A protein surface that mixes exposed hydrophobic side chains with charged ones sets a binder two tasks: covering the nonpolar groups and accommodating the charges beside them. The site considered here, on a protein adenylyltransferase from Lactobacillus, is a largely helical surface of this kind. All structures and effects on binding described here come from computation, not experiment.

Target sequence: MSDWISETLYDNGTLINKLGIKDKAQLAQKEFEITAQREIFLLDQRLKINSINDLNKIHEFLFSPLYDWAGKLRPGNFAKGNTVFFDYSRFSYAQEDIDHILLMQRKKRNLETKDYAELMDLINYMHPFREGNGRSTRLFLQCYAYQHGQLIDYPLSNDGLIAALNEADTDKIAELIRLEIP

Starting minibinder: GFEEIEKTIDDIQEAVKKDPDYREEAKKLGKAALEYLVKNGLIKTPAAAQAFRSVVEERVRQLQ

Backbone model:
Amino acid sequence: MSDWISETLYDNGTLINKLGIKDKAQLAQKEFEITAQREIFLLDQRLKINSINDLNKIHEFLFSPLYDWAGKLRPGNFAKGNTVFFDYSRFSYAQEDIDHILLMQRKKRNLETKDYAELMDLINYMHPFREGNGRSTRLFLQCYAYQHGQLIDYPLSNDGLIAALNEADTDKIAELIRLEIP
Amino acid sequence: GFEEIEKTIDDIQEAVKKDPDYREEAKKLGKAALEYLVKNGLIKTPAAAQAFRSVVEERVRQLQ
């Protein structure tokens, strides 16, 4: 385990948190309660997405009651299973690429599932935060879709979605995205 | 605000723990709670209403 990861954990492997919760199940329940209400609240604010930096602001909003690392790019490299995520020392390049796509997509009258899949793929590979990457990405895309007059949804823990993300298969990712007009 | 949405989520979680057929009870509570929140101006946008429904669905699935 790398030093930056171990510095975020109590001895039992639970994330160090502002509430001092040492039990993993209790932390997970409290985290769900806090982030769910903040997610709902933020969608009522009609937040405009202008850049990838808004993902950091969303993550900070969701997780700052719990974690000191909320909203902050990870200070080291990260892997889960066989997936090695983007090199943290090169984050500025990932941010520039995503911002370019956001700029080009603003020119489109309507976004399609493939447009959202492209963003989701790039953000998933960037994997910018210690934890909460999935929920913050979905909320980012929900805010972004809403400013385009759309409601987006997709499951966070669908095995097909996880496999498609690991394979960078944007066609399969797009098939799992639902878009509606409110 | 925040307090009323948090209480609603807490109530759904308690009902799910105590009900042997918790999926159906959680859906009924989630629907009634959403109607209350919308009627009282605590959820104002379709995007937030969708998110509330998704949160309830995710919580119910996790407790199976």

The 64-residue binder meets the target with helix 1, helix 3 and the loop leading into helix 3. Opposite them, the target presents Phe32, Ala36, Ile40, Leu43 and Tyr146 among the charges of Glu33, Glu39, Asp44 and Arg138. Each trial makes substitutions in the template, the best design so far, and is compared with it.

## Trial 1: A47F, R59A

The A47F/R59A variant is predicted to bind less strongly than the starting design, which remains the template. Binder Ala47 sits against target Leu43 and Tyr146, while Arg59, further along helix 3, lies against target Phe32. The variant cannot be placed reliably on the target. Phenylalanine may crowd the first site, or alanine may leave the second uncovered.

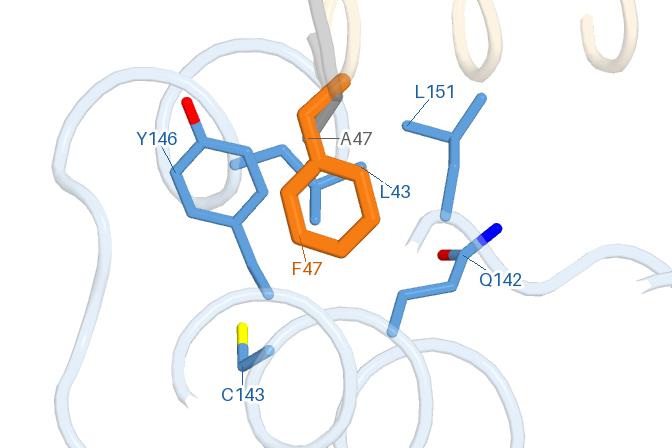
A47F near target Leu43, Tyr146 and Leu151, with the old side chain in gray, the new one in orange and target residues in blue. Each close-up shows one of several predicted models, with close polar atoms joined by dashes; some don't hold up in repeat predictions, and the text doesn't count them.

## Trial 2: E6L, D10L

In silico, the E6L/D10L variant's affinity improves greatly over the template. In helix 1, binder Glu6 rests against target Gln37, and Asp10 puts a negative charge near target Glu33. After substitution, Leu6 keeps the Gln37 contact and both leucines touch Glu33. Binder Ile9 also reaches target Phe32, and binder Arg59 gains a hydrogen bond to target Gln29. Relief of charge repulsion and added nonpolar packing are likely causes, though the two substitutions' shares are unknown. Both are carried forward.

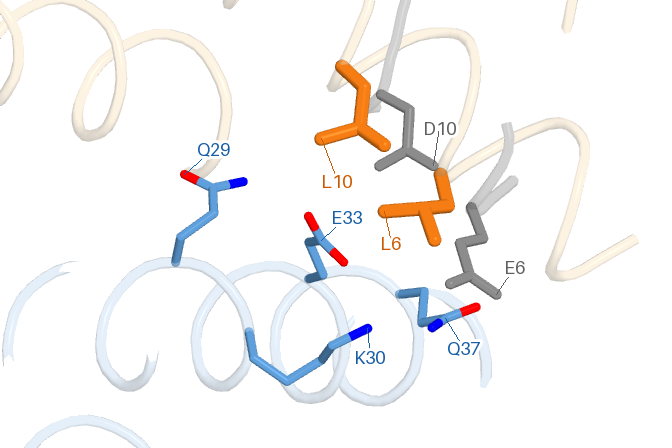
E6L and D10L with target Gln29, Lys30, Glu33 and Gln37.

## Trial 3: I9Y, E58W

Predicted affinity for I9Y/E58W is severely compromised. In the template, binder Ile9 contacts target Phe32, and binder Glu58 forms a salt bridge with target Arg138. The variant yields no dependable model of the complex. Tryptophan cannot supply that charge pair, and tyrosine may be too large for position 9. Neither is kept.

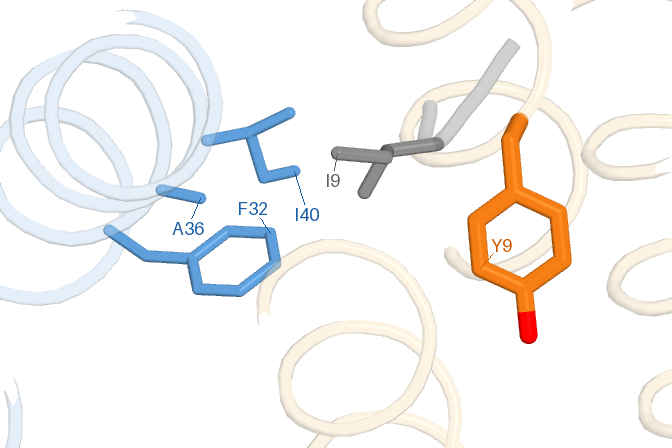
I9Y, overlaid on the template's pose, with target Phe32, Ala36 and Ile40.

## Trial 4: F2M, K18D

The F2M/K18D variant is predicted to bind more strongly and becomes the template. Binder Met2 touches target Gln37, Arg38 and Phe41, just as Phe2 does. Binder position 18, in a loop, has no lasting target contact with either side chain. A flexible methionine might fit more easily than a rigid ring, but the contacts do not explain the gain.

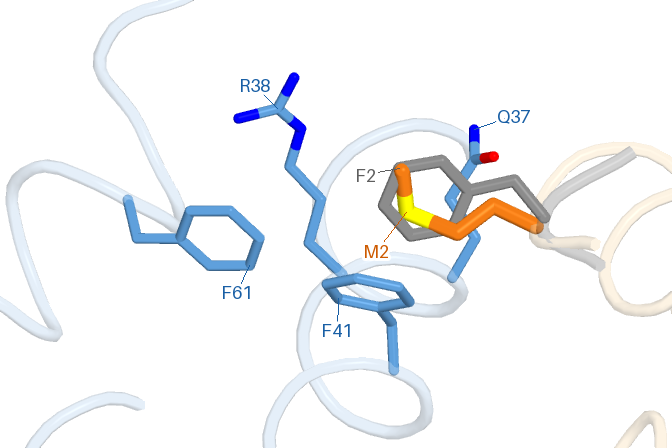
F2M with target Gln37, Arg38, Phe41 and Phe61.

## Trial 5: E3G, Y22K, R23M

The computed affinity of E3G/Y22K/R23M improves over the template, and all three are carried forward. Binder position 3 only grazes target Gln37 before and after, and positions 22 and 23 in helix 2 make no persistent contact.

The changes appear elsewhere in helix 1. Binder Met2 leaves target Arg38 and Phe41 for Ile40, which binder Ile5 releases. Binder Leu6 gains target Ala36, and binder Leu10 gains target Phe32. The helix may be settling better onto the nonpolar surface, an indirect effect that cannot be assigned to one substitution.

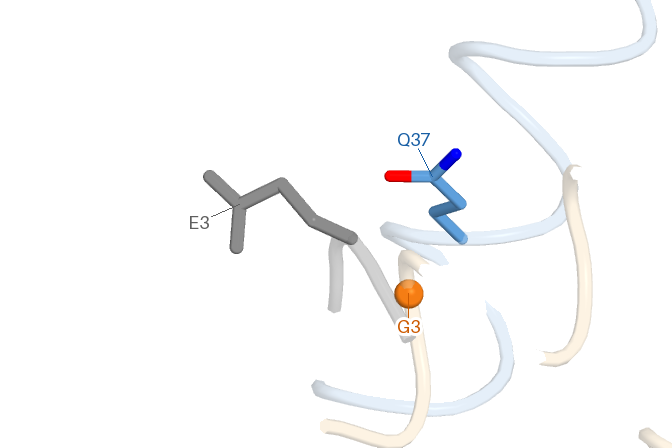
E3G with target Gln37.

## Trial 6: M2F, F52W

Predicted affinity for M2F/F52W is essentially unaltered, so the template stays. Binder Phe2 retains methionine's contact with target Ile40 and adds Gln37 and Phe41. In helix 3, Trp52 covers target Ile40 as Phe52 does, and binder Ala51 now joins it, but binder Arg59 loses its hydrogen bond to target Gln29. The larger rings seem to fit without net benefit.

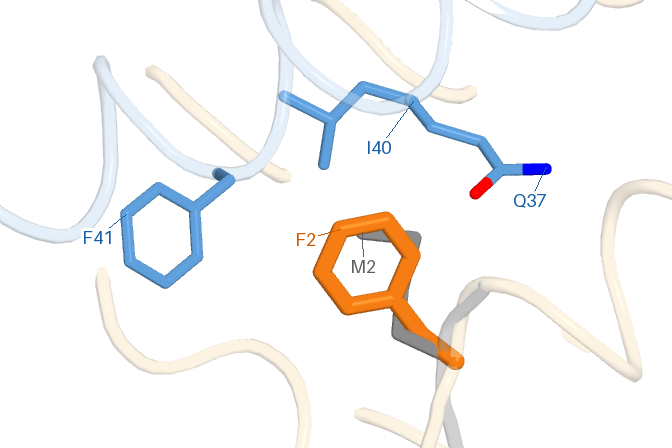
M2F with target Gln37, Ile40 and Phe41.

## Trial 7: Q50L, A51N, V55W

The Q50L/A51N/V55W variant is expected to bind far less strongly and is dropped. Binder Gln50 and Ala51 only skim the target, whereas Leu50 meets target Leu151 and Asp153, and Asn51 hydrogen-bonds to target Glu39 and Gln142 while touching Leu43. Binder Trp55 keeps valine's contact with target Phe32 but exchanges Ala36 for Arg135.

Meanwhile, binder Ala48 loses target Leu43 and Asp44 and gains Ile40. Added bulk may displace helix 3 from its close fit, at a cost that new hydrogen bonds do not repay.

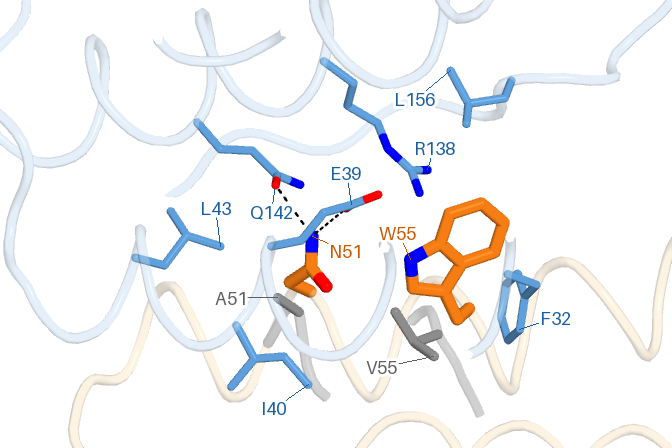
V55W and A51N with target Phe32, Glu39, Ile40, Leu43 and Gln142.

## Trial 8: M2F, K31E

In silico, the M2F/K31E variant's affinity is on par with the template, which is retained. Binder Phe2 again spans target Gln37, Ile40 and Phe41, where Met2 contacts Ile40. Binder position 31 in helix 2 has no stable target contact with either charge, consistent with the reversal mattering little.

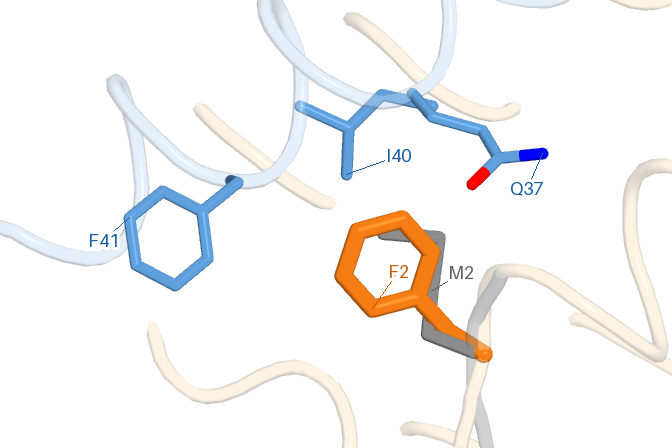
M2F beside target Gln37, Ile40 and Phe41.

## Trial 9: E14D, E58N, Q62R

Modelled affinity for E14D/E58N/Q62R is compromised, and the template stands. Binder Asp14 hydrogen-bonds to target Gln29, which Glu14 only brushes, but binder Arg59 loses its own bond to that residue. Binder Arg62 lies against target Phe32 as Gln62 does. Binder Asn58, shorter than glutamate and uncharged, gives up the salt bridge to target Arg138. That loss is a plausible cause, although it is not tested alone.

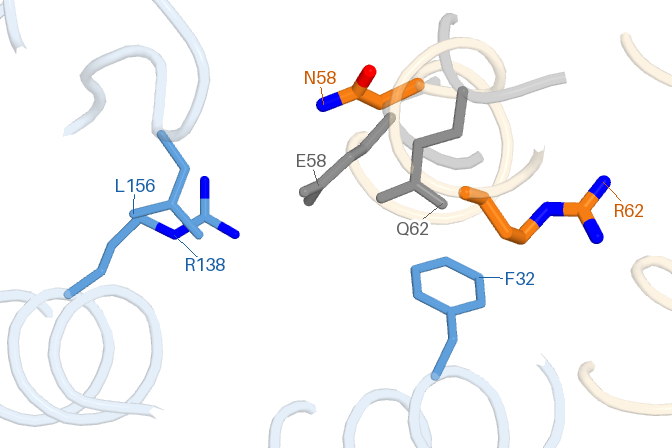
Q62R and E58N with target Phe32, Arg138 and Leu156.

## Trial 10: I43A, K44R, V55A

The I43A/K44R/V55A variant is predicted to bind much less strongly and is not kept. In the template's loop, Ile43 contacts target Ile40, and Lys44 hydrogen-bonds through its backbone to target Asp44. Binder Val55 covers target Phe32 and Ala36. The variant's placement is uncertain, but both alanines remove branched nonpolar side chains, which could weaken packing at two separate places. An effect of the arginine cannot be excluded.

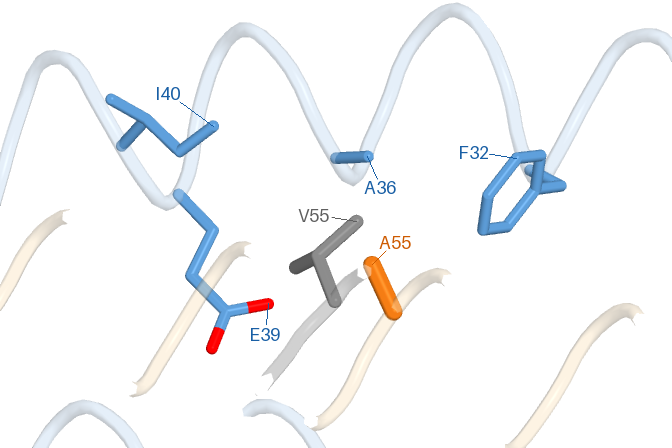
V55A with target Phe32, Ala36, Glu39 and Ile40.

## Trial 11: L42H, F52I

The computed affinity of L42H/F52I declines sharply relative to the template, which stays. Binder loop position 42 has only marginal contact with target Asp44 in either form, and binder Ile52 still touches target Ile40, so the contacts do not account for the drop. Isoleucine may fill the space less well than a ring, or histidine may unsettle the loop.

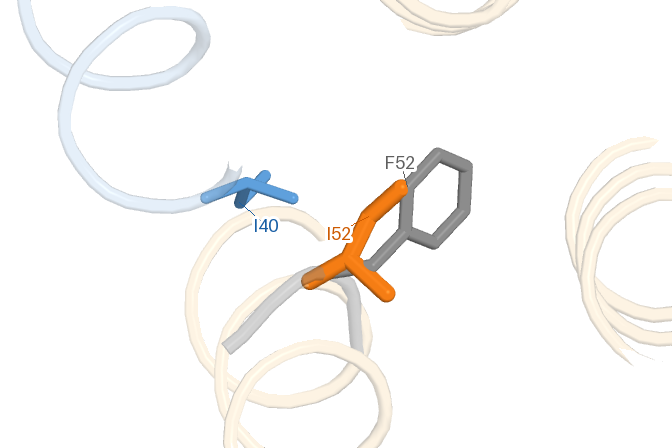
F52I with target Ile40.

## Trial 12: M2F, Q50H

Predicted affinity for M2F/Q50H is about unaltered, and neither is adopted. Binder Phe2 adds target Gln37 and Phe41 to the Ile40 contact. Binder His50 rests on target Asp153, which Gln50 only grazes. These additions may be offset by binder Leu10 losing target Glu33 and binder Pro46 losing target Leu151.

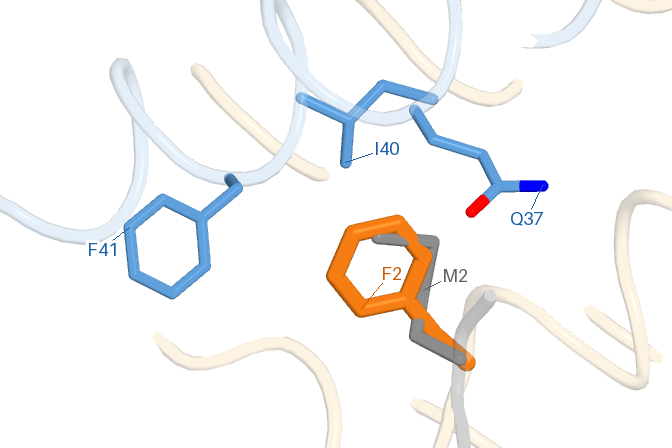
M2F near target Gln37, Ile40 and Phe41.

## Trial 13: M2F, K31E, F52W

The M2F/K31E/F52W variant is expected to bind about as strongly as the template, which remains in place. Binder Phe2 makes the same broader contact as before, Trp52 takes over from Phe52 on target Ile40, and binder position 31 stays out of steady contact. Combining these substitutions reveals no benefit hidden in trials 6 and 8.

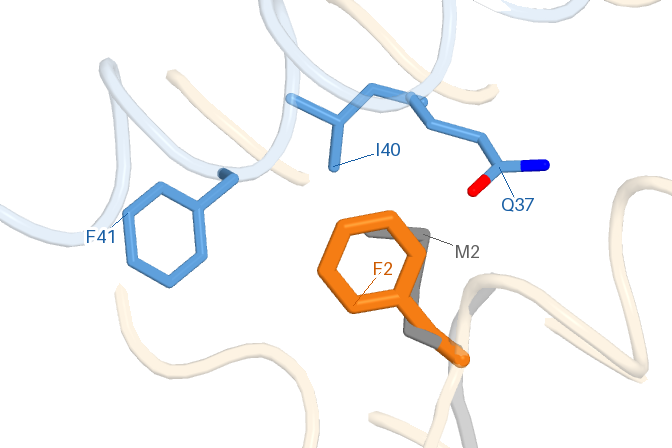
M2F alongside target Gln37, Ile40 and Phe41.

## Trial 14: T45N, Q62E

In silico, the T45N/Q62E variant's affinity falls far below the template's, and both are discarded. Binder Thr45 hydrogen-bonds to the backbone of target Leu43, bonds to target Asp44 through both backbone and side chain, and touches target Arg46 and Tyr146. Asn45 preserves much of this but loses the side-chain bond to Asp44 and the Arg46 contact.

Binder Glu62 largely withdraws from target Phe32, where Gln62 lies. Binder Ala47 also loses target Leu43, and binder Leu10 loses target Glu33. Threonine's hydroxyl may have a geometry that the amide cannot match, and a new negative charge may be unwelcome beside the aromatic ring.

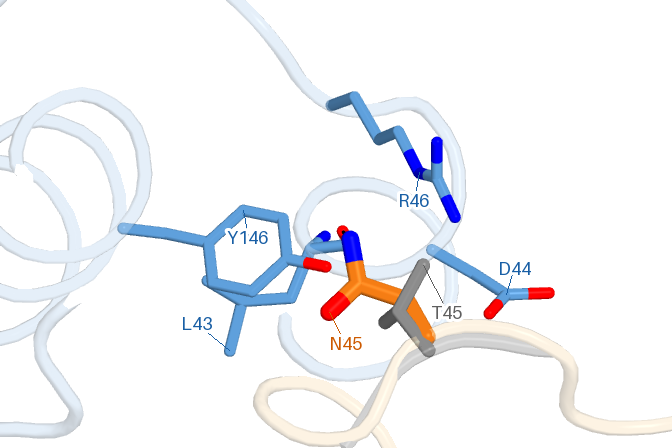
T45N with target Leu43, Asp44, Arg46 and Tyr146.

## Trial 15: I43V, K44S

Modelled affinity for I43V/K44S is heavily compromised, leaving the template unchanged. No reliable bound arrangement emerges. Valine may fall short of target Ile40, which binder Ile43 reaches. Serine could in principle keep the backbone bond to target Asp44, but it lacks the long, positively charged side chain that binder Lys44 offers that acid.

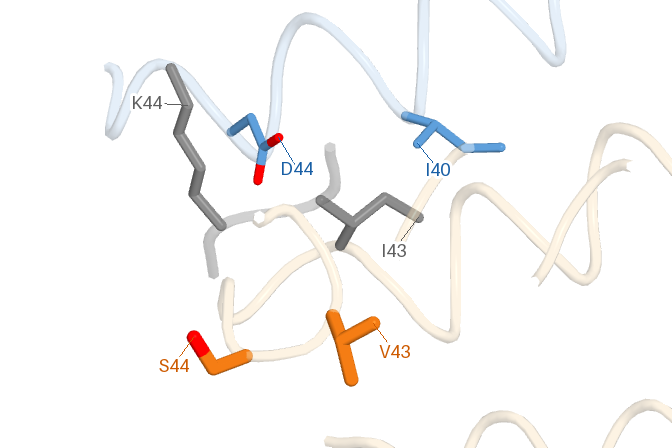
K44S and I43V, overlaid on the template's pose, with target Ile40 and Asp44.

## Trial 16: K44Y, A51W

The K44Y/A51W variant is predicted to bind far less strongly and is set aside. Its position on the target is unresolved. Binder Ala51 lies just within reach of target Glu39, Ile40 and Leu43, probably leaving too little room for tryptophan. Tyrosine also removes the charge of binder Lys44 from beside target Asp44.

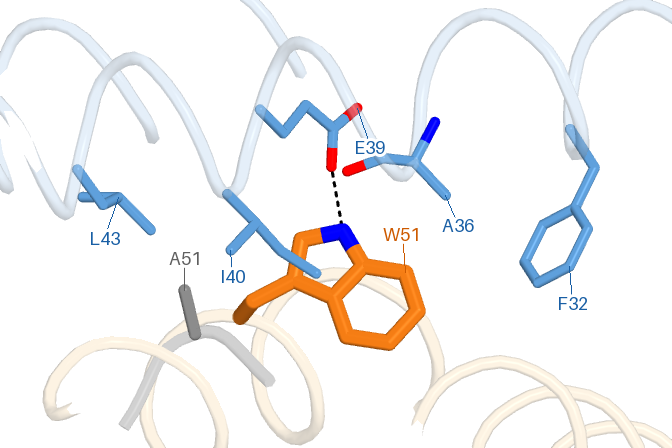
A51W with target Ala36, Glu39, Ile40 and Leu43.

## Trial 17: L10P, F52P

The computed affinity of L10P/F52P declines steeply relative to the template, and neither is kept. Binder Leu10 contacts target Phe32 and Glu33, and binder Phe52 contacts target Ile40, whereas the variant has no trustworthy placement. Proline lacks the backbone NH needed for helical hydrogen bonding, so the substitutions probably distort helices 1 and 3 as well as removing packing surface.

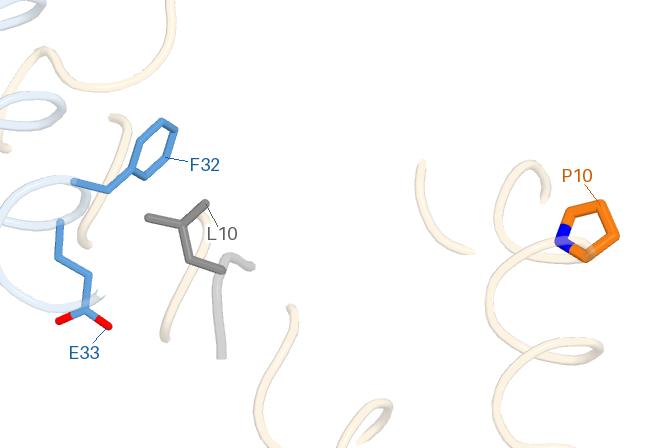
L10P, overlaid on the template's pose, with target Phe32 and Glu33.

## What the predictions favor

The best design overall is the trial 5 variant, predicted to bind far more strongly than the start. It carries F2M, E3G, E6L, D10L, K18D, Y22K and R23M.

Final sequence: GMGEILKTILDIQEAVKDDPDKMEEAKKLGKAALEYLVKNGLIKTPAAAQAFRSVVEERVRQLQ

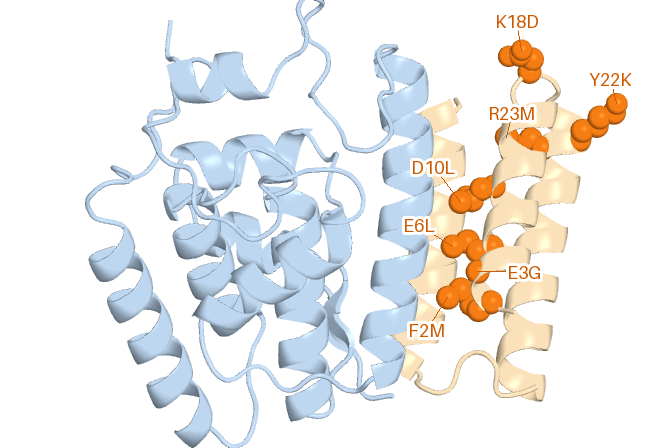
The whole final complex, with the target in pale blue, the binder in pale orange and side chains that differ from the start as orange spheres.

The predictions favor nonpolar coverage of target Phe32, Ala36 and Ile40. Binder helix 1 supplies leucines at 6 and 10, the pair behind the largest gain, and methionine at 2, where phenylalanine appears comparable. Binder Ile43, Val55 and an aromatic residue at 52 complete the cover, with Arg59 and Gln62 also lying against target Phe32.

Around that patch, the favored designs keep specific polar partners. Binder Lys44 and Thr45 hold target Asp44, binder Glu58 pairs with target Arg138, and binder Lys7 pairs with target Glu33, although binder Asp11 remains close to that acid. Binder Pro46 rests on target Tyr146, and small alanines at 47, 48 and 51 appear to let helix 3 approach target Leu43 closely.

Because substitutions come in groups, preferences at single positions are inferences. Taken together, the predictions argue against acids at binder positions 6 and 10, bulky rings at 9, 47, 51 and 55, smaller side chains at 43, 52 and 55, replacement of Lys44, Thr45 or Glu58, and proline in the middle of either contacting helix.